Mutating a nanobody against a LuxR family regulator

The starting design is a nanobody (VHH) modelled against a two-component LuxR family transcriptional regulator from Rhodopirellula maiorica, possibly just one domain of it. All structures and binding effects here come from computation, not laboratory measurement.

Target sequence: MLNEVDLTQYSCDWPLTSRESQVLLHIALGLSNKEIAKSLMISVETVKEHVQNILRKLGANDRTDAAVKAVRVGFID

Starting nanobody: QVQLQESGGGLVQPGGSLRLSCAASGTIDPNSTLGWYRQAPGKERELVASIFSGGVTKYAESVEGRFTISRDNVKNTLYLQMNSLKPEDTAMYYCRDFKTRSWGQGTQVTVSS

Here is the predicted structure of the unmutated complex.
């Protein structure tokens, strides 16, 4: 089952910037926007902007959907 | 490519303590997210603890209050202090660097009387 995930799909056309990918990792690991802001030393408003861009670029409906998509493409275990 | 090596596992009685170490062969980015996973026989690997930059940590509910993750960026070493161990903590424990997506080979923790 997991061996059927084709990581080249998101690698060849990965729509997120490096910072957005970092934020997605934190979301997938369960951090709130405030915790992400603390960890990355940016404002909560900047985190919110990254989250909105992530949702738009991944076609995700909310943070949970974005986290599920990250797991499915092998972005995180 | 950074290689990770876990150590510190062993056989311990319930209520006991162990301290796991994860040494890196090279420099770990001090802003990298690091974590400990565990896998019991016949079960899926689960995230036990994570440490992020800025001193942020997260724990699985099953270990919160008993386990403490920490890192020493000078020594390039990740630690997991495990207190009040229970038989259900028996598993192979792995460290992980989420930036490089590296795994170690694991260290066995067995808690039994």
């Amino acid at each position: 089952m997991l061996n059927e995930v084709d990581l080249t799909q998101y690698s060849c056309d990965w729509p997120l910037t490096s910072r957005e990918s970092q934020v997605l990792l934190h979301i997938a690991l369960g951090l709130s926007n405030k915790e992400i802001a603390k960890s990355l030393m940016i404002s909560v408003e900047t985190v919110k902007e990254h989250v909105q861009n992530i949702l738009r670029k991944l076609g995700a409906n909310d943070r949970t959907d974005a986290a599920v998509k990250a797991v499915r493409v092998g972005f995180i275990d | 490519q950074v290689q990770l090596q876990e150590s510190g596992g062993g056989l311990v009685q319930p209520g006991g303590s162990l301290r796991l170490s994860c040494a890196a062969s090279g420099t770990i980015d001090p802003n990298s997210t690091l974590g400990w996973y565990r896998q019991a026989p016949g079960k899926e690997r689960e995230l036990v603890a994570s440490i992020f930059s800025g001193g942020v940590t997260k724990y699985a509910e099953s270990v919160e209050g008993r386990f403490t993750i920490s890192r020493d960026n000078v020594k390039n070493t990740l630690y997991l202090q495990m207190n009040s161990l229970k038989p259900e903590d028996t598993a192979m424990y792995y460290c992980r660097d989420f930036k490089t997506r590296s795994w170690g080979q694991g260290t066995q923790v067995t808690v039994s009387s």

Residues are numbered sequentially along each chain, not by an antibody scheme. The nanobody sits on a largely helical surface. In CDR2, Phe52, Ser53, Val56 and Lys58 meet the target between His26 and Ser39. In CDR3, Phe98 covers two target leucines, while Arg96 and Arg101 reach the target's C-terminal loop. Each trial mutates the current lead, initially this design, and is compared with it.

Trial 1. Pro30→Ser in CDR1 and Lys99→Trp in CDR3 give a poorer predicted binder. Neither original residue touches the target steadily, so lost contacts do not explain this. Proline may help shape CDR1, but the variant has no reliable pose to inspect.

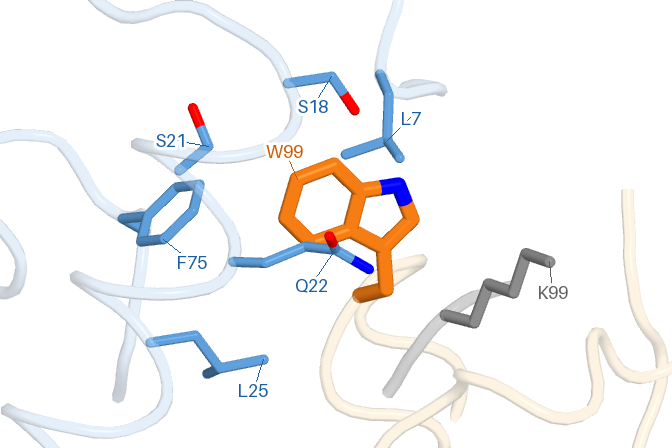
Lys99→Trp near target Gln22, Leu25 and Phe75, with the old side chain gray, the new one orange and the target blue. The close-ups each come from a single predicted structure, whose polar contacts are dashed; a bond that most other predictions lack is treated as absent in the text.

Trial 2. With Thr33→Leu in CDR1 and Arg101→Trp in CDR3, binding is predicted to be much weaker. Thr33 only grazes target Leu25, His26 and Leu29, while Arg101 hydrogen-bonds to the backbone of target Gly74 and Phe75. The new pose is uncertain, but tryptophan probably cannot match arginine's reach and multiple donors.

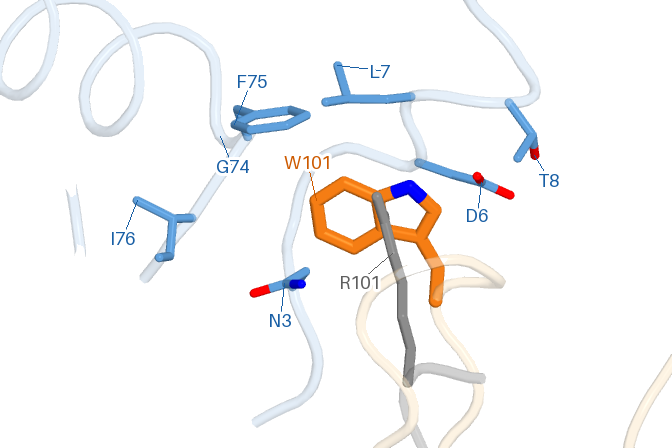
Arg101→Trp beside target Gly74, Phe75 and Ile76.

Trial 3. Gly54→Arg and Phe98→His make the nanobody far less likely to bind, by the model. Gly54 brushes target Lys38 and Ser39, and Phe98 rests on target Leu25 and Leu29. With no trustworthy pose, two explanations remain plausible: arginine brings bulk and like charge near the lysine, and histidine is too polar for the leucines.

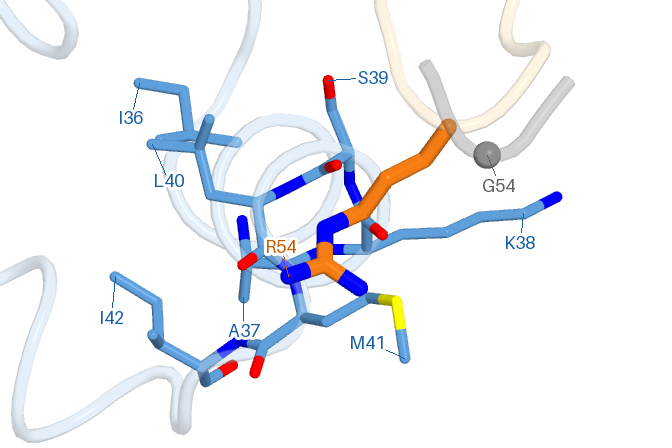
Gly54→Arg, overlaid on the earlier pose, near target Lys38, Ser39 and Met41.

Trial 4. Gly54→Ser with Arg96→Lys is a much poorer predicted binder. Arg96 forms a salt bridge with target Asp77, and lysine keeps that charge, though no clear pose emerges. Even a small side chain at 54 may disturb the CDR2 turn, since glycine allows unusual backbone angles.

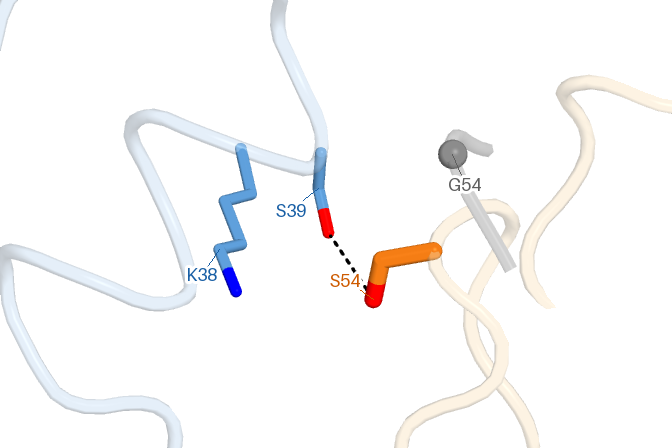
Gly54→Ser beside target Lys38 and Ser39.

Trial 5. Phe52→Tyr and Ser53→Thr are predicted to weaken binding greatly. Phe52 lies against target His26, Leu29 and Leu31, while Ser53 makes several hydrogen bonds with target Ser39. The variant cannot be placed with confidence; an added hydroxyl or methyl may be too much for this close fit.

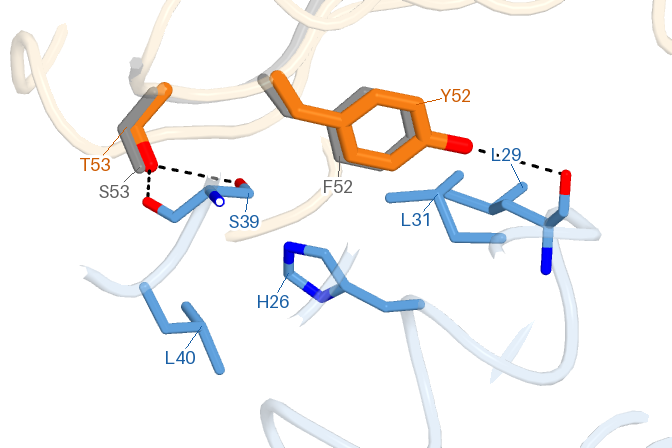
Phe52→Tyr and Ser53→Thr near target His26, Leu29, Leu31 and Ser39.

Trial 6. Ser53→Val plus Gly54→Ile leaves a design far less likely to bind, by the model. Its pose is unresolved. Both new residues are β-branched, which could strain the turn and crowd its approach to target Ser39.

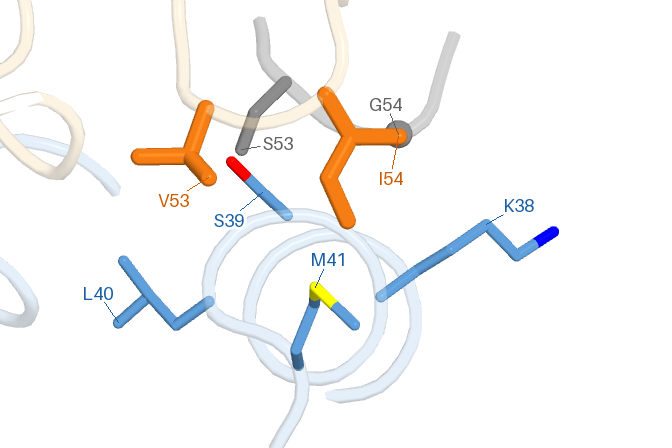
Ser53→Val and Gly54→Ile near target Lys38, Ser39 and Met41.

Trial 7. After Val56→Tyr and Lys58→Leu, the nanobody is predicted to bind much more weakly. Val56 nestles against target Leu31, Lys38 and Ser39. Lys58 lies along target Gly30 and Leu31, hydrogen-bonds to the Gly30 backbone and pairs with target Glu35. No dependable pose remains, but leucine can make neither polar contact, and tyrosine may overfill valine's space.

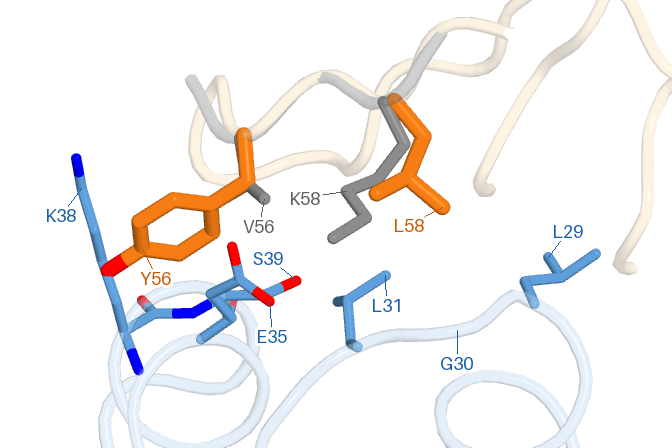
Val56→Tyr and Lys58→Leu, overlaid on the earlier pose, near target Gly30, Leu31, Glu35 and Lys38.

Trial 8. Ser53→Trp and Gly54→Ala yield a far poorer predicted binder. The binding mode is uncertain. A large indole replaces the hydroxyl beside target Ser39, and the turn again loses its glycine; either could spoil the fit.

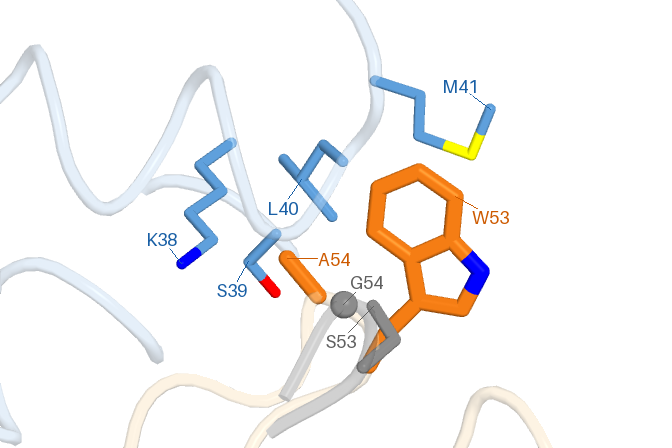
Ser53→Trp and Gly54→Ala, overlaid on the earlier pose, near target Lys38, Ser39 and Met41.

Trial 9. Val56→Ala with Lys58→Pro makes binding much less likely, by the model. Alanine offers target Leu31 less surface, while proline cannot pair with target Glu35 and may distort the binder's strand. Without a settled pose, these remain inferences.

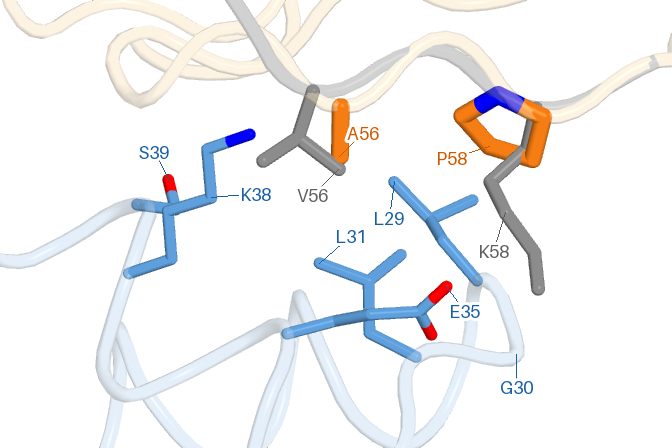
Val56→Ala and Lys58→Pro, overlaid on the earlier pose, near target Leu31, Glu35 and Lys38.

Trial 10. The variant carrying Phe52→Asn and Arg101→Gly is predicted to bind more weakly. It gives up both the ring against target Leu29 and Leu31 and the side chain that bonds to the target's C-terminal loop. Either loss could account for its poorly defined pose.

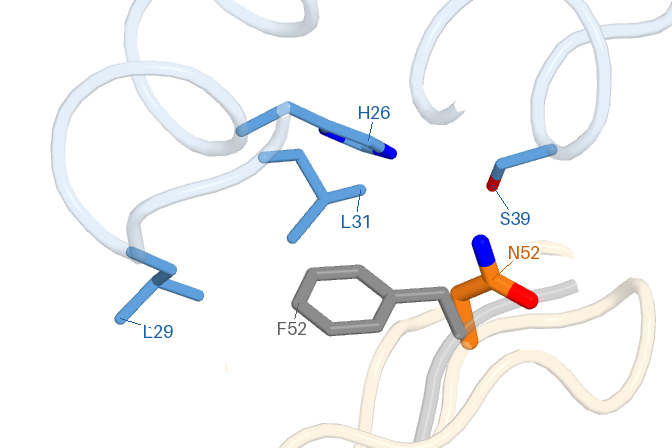
Phe52→Asn, overlaid on the earlier pose, near target His26, Leu29 and Leu31.

Trial 11. Ser53→Phe and Arg96→Tyr produce a poorer predicted binder. They remove the hydroxyl facing target Ser39 and the charge facing target Asp77. The model cannot place the variant reliably, and this pair alone cannot show which change matters.

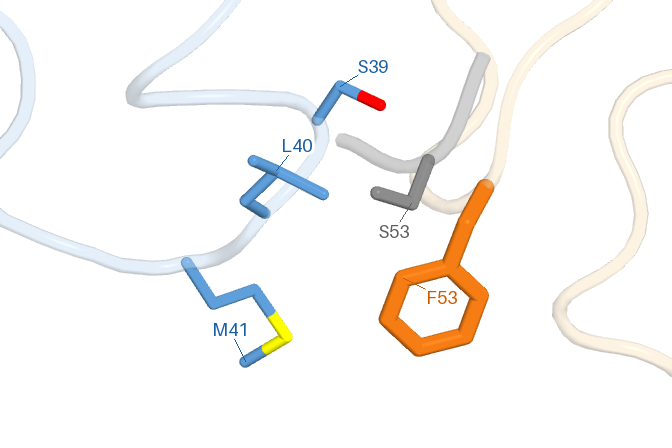
Ser53→Phe near target Ser39, Leu40 and Met41.

Trial 12. Pro30→Ser with Val56→Ser is predicted to bind far more weakly. No firm pose results. Serine at 56 is probably a poor partner for target Leu31, although Pro30→Ser, shared with trial 1, may also contribute.

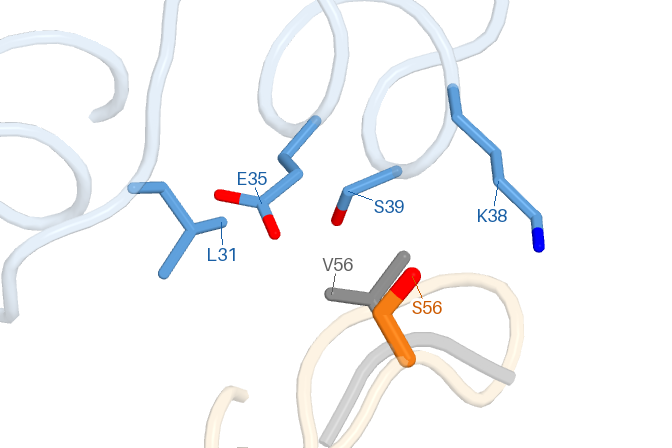
Val56→Ser, overlaid on the earlier pose, near target Leu31, Glu35 and Lys38.

Trial 13. Phe52→Ile and Ser53→Thr make a design that is much less likely to bind, by the model. Isoleucine is hydrophobic but lacks a flat face for target His26, Leu29 and Leu31. The pose is again uncertain, and Thr53, shared with trial 5, could explain both outcomes.

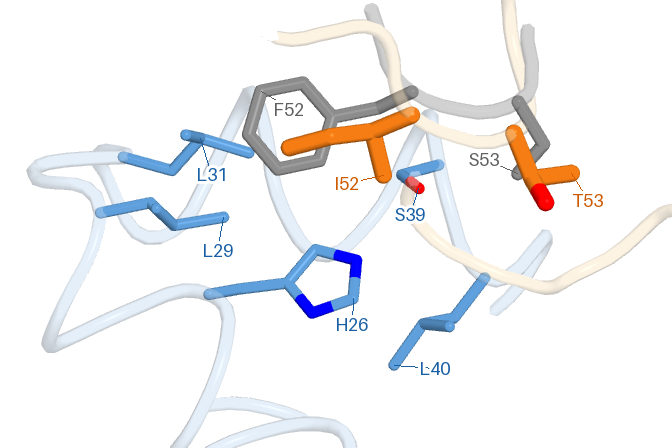
Phe52→Ile and Ser53→Thr near target His26, Leu29, Leu31 and Ser39.

Trial 14. Ser53→Gly and Arg96→Tyr give a better predicted binder, which becomes the current lead. Gly53 keeps just the backbone hydrogen bond to target Ser39, and Tyr96 only skims target Asp77. Fewer polar contacts do not explain a gain, but they show that the hydroxyl and salt bridge are dispensable here. Trial 11 differs only in having Phe53, so glycine is favored over that ring, perhaps because it lets the turn settle closer.

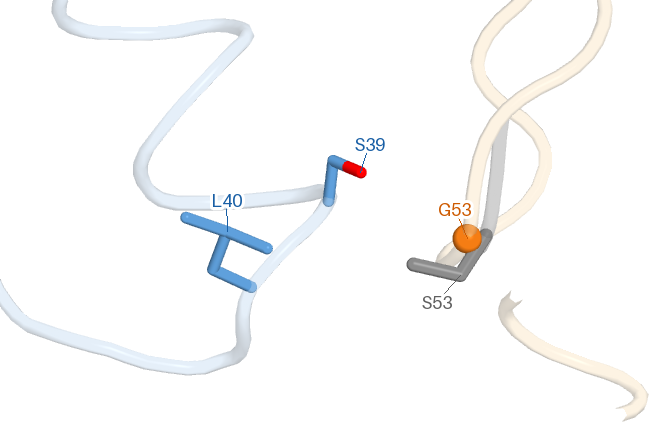
Ser53→Gly beside target Ser39 and Leu40.

Trial 15. Gly53→Pro and Tyr96→Arg weaken predicted binding relative to the new lead. Pro53 retains the backbone bond to target Ser39, and Arg96 restores the salt bridge with target Asp77, so the contacts offer no explanation. Proline may stiffen the turn unhelpfully, or tyrosine may suit position 96 better.

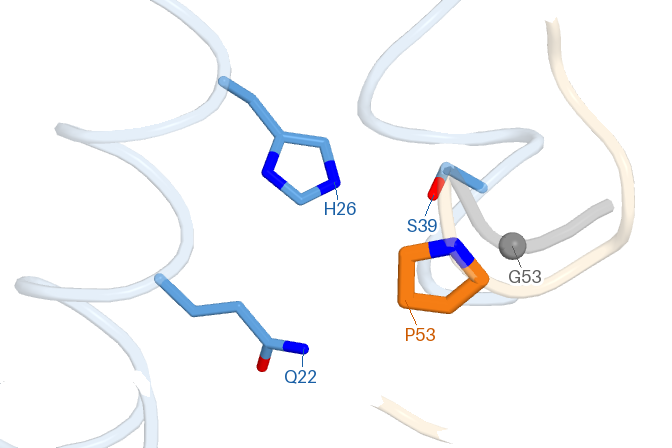
Gly53→Pro with target Gln22, His26 and Ser39.

Trial 16. With Gly54→Gln and Val56→Gln, the design is a much poorer predicted binder. Two long polar side chains replace a flexible turn residue and a compact hydrophobic one beside target Leu31 and Lys38. The pose is unreliable, but the outcome matches every other trial that alters either position.

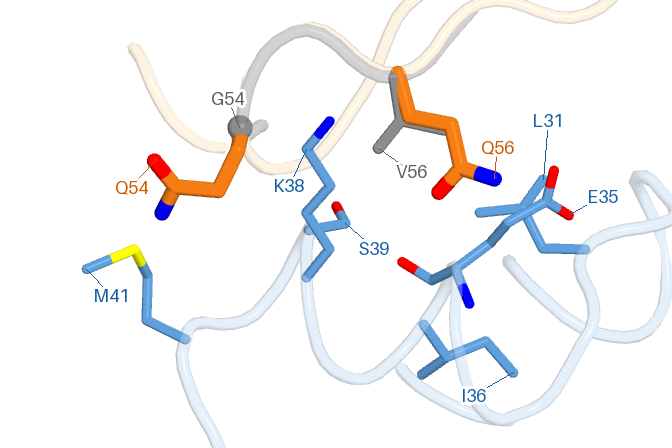
Gly54→Gln and Val56→Gln, overlaid on the earlier pose, near target Leu31, Glu35, Lys38 and Ser39.

Trial 17. Lys58→Asn with Tyr96→Arg is less likely to bind, by the model. Asn58 still touches target Leu31, but its hydrogen bond moves from the backbone of target Gly30 to that of Leu29, and the salt bridge with target Glu35 disappears. Arg96 regains target Asp77, and Phe98 picks up target Ile76. Losing the lysine's charge may outweigh these additions, though the return to Arg96, shared with trial 15, is also a suspect.

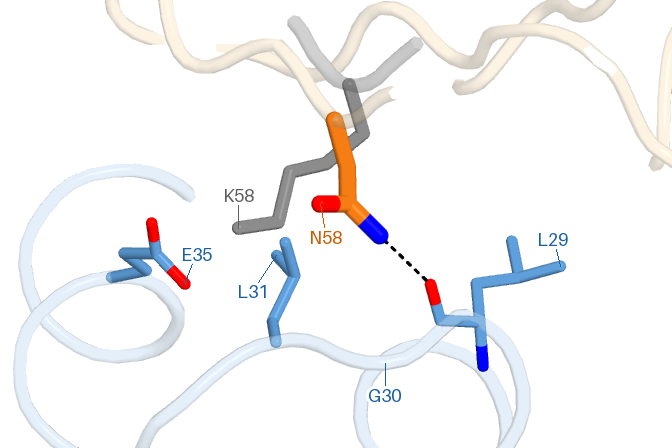
Lys58→Asn near target Leu29, Gly30, Leu31 and Glu35.

Trial 18. Asn31→Ile in CDR1 and Lys99→Trp are predicted to tighten binding, and this variant becomes the current lead. Neither old residue has a steady target contact. Now Trp99 packs against target Gln22, Ile31 lightly touches target Ser39 and Met41, and Val56 trades target Ser39 for Glu35. Added buried surface at the rim may explain the gain, though neither mutation can take sole credit. Trp99 also appears in the weaker trial 1, so its partner mutation or the background evidently matters.

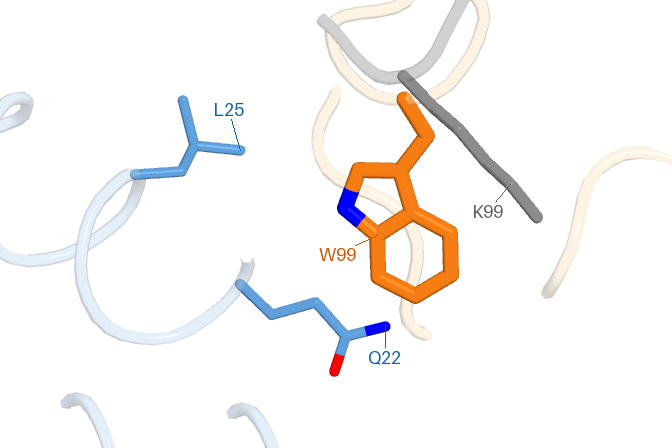
Lys99→Trp beside target Gln22 and Leu25.

The best design overall is that of trial 18, carrying Asn31→Ile, Ser53→Gly, Arg96→Tyr and Lys99→Trp. It is a far better predicted binder than the start, although its modelled interface is only moderately certain.

Final nanobody: QVQLQESGGGLVQPGGSLRLSCAASGTIDPISTLGWYRQAPGKERELVASIFGGGVTKYAESVEGRFTISRDNVKNTLYLQMNSLKPEDTAMYYCYDFWTRSWGQGTQVTVSS

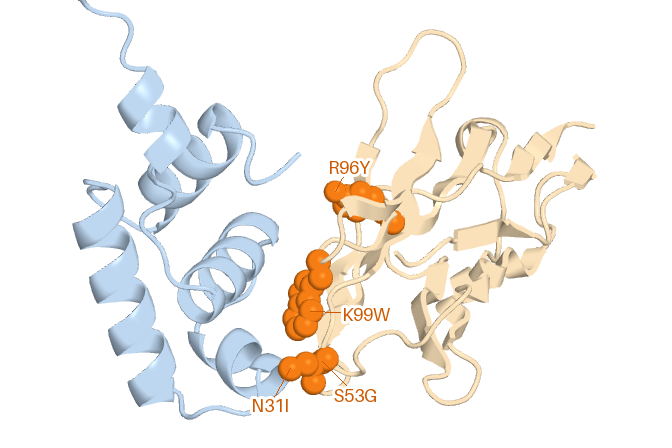
The final complex, with the target pale blue, the binder pale orange and side chains that differ from the start as orange spheres.

For this target, the predictions favor a hydrophobic core: binder Phe52 on target His26, Leu29 and Leu31, Phe98 on target Leu25 and Leu29, Thr33 on target Leu25, and a compact Val56 against target Leu31, Glu35 and Lys38. Long, positive side chains flank it, with Lys58 reaching target Glu35 and the Gly30 backbone, and Arg101 bonding to the backbone of target Gly74 and Phe75 while packing on the latter.

The predictions also favor glycines at binder positions 53 and 54, with a backbone hydrogen bond from 53 to target Ser39. Ile31, Tyr96 and Trp99 suit the final combination, and a salt bridge to target Asp77 appears optional. The changes to avoid are bulk or rigidity in the CDR2 turn, polar replacements in the core and loss of the charge at 58 or 101. Because every trial pairs two mutations, each single-position preference remains an inference.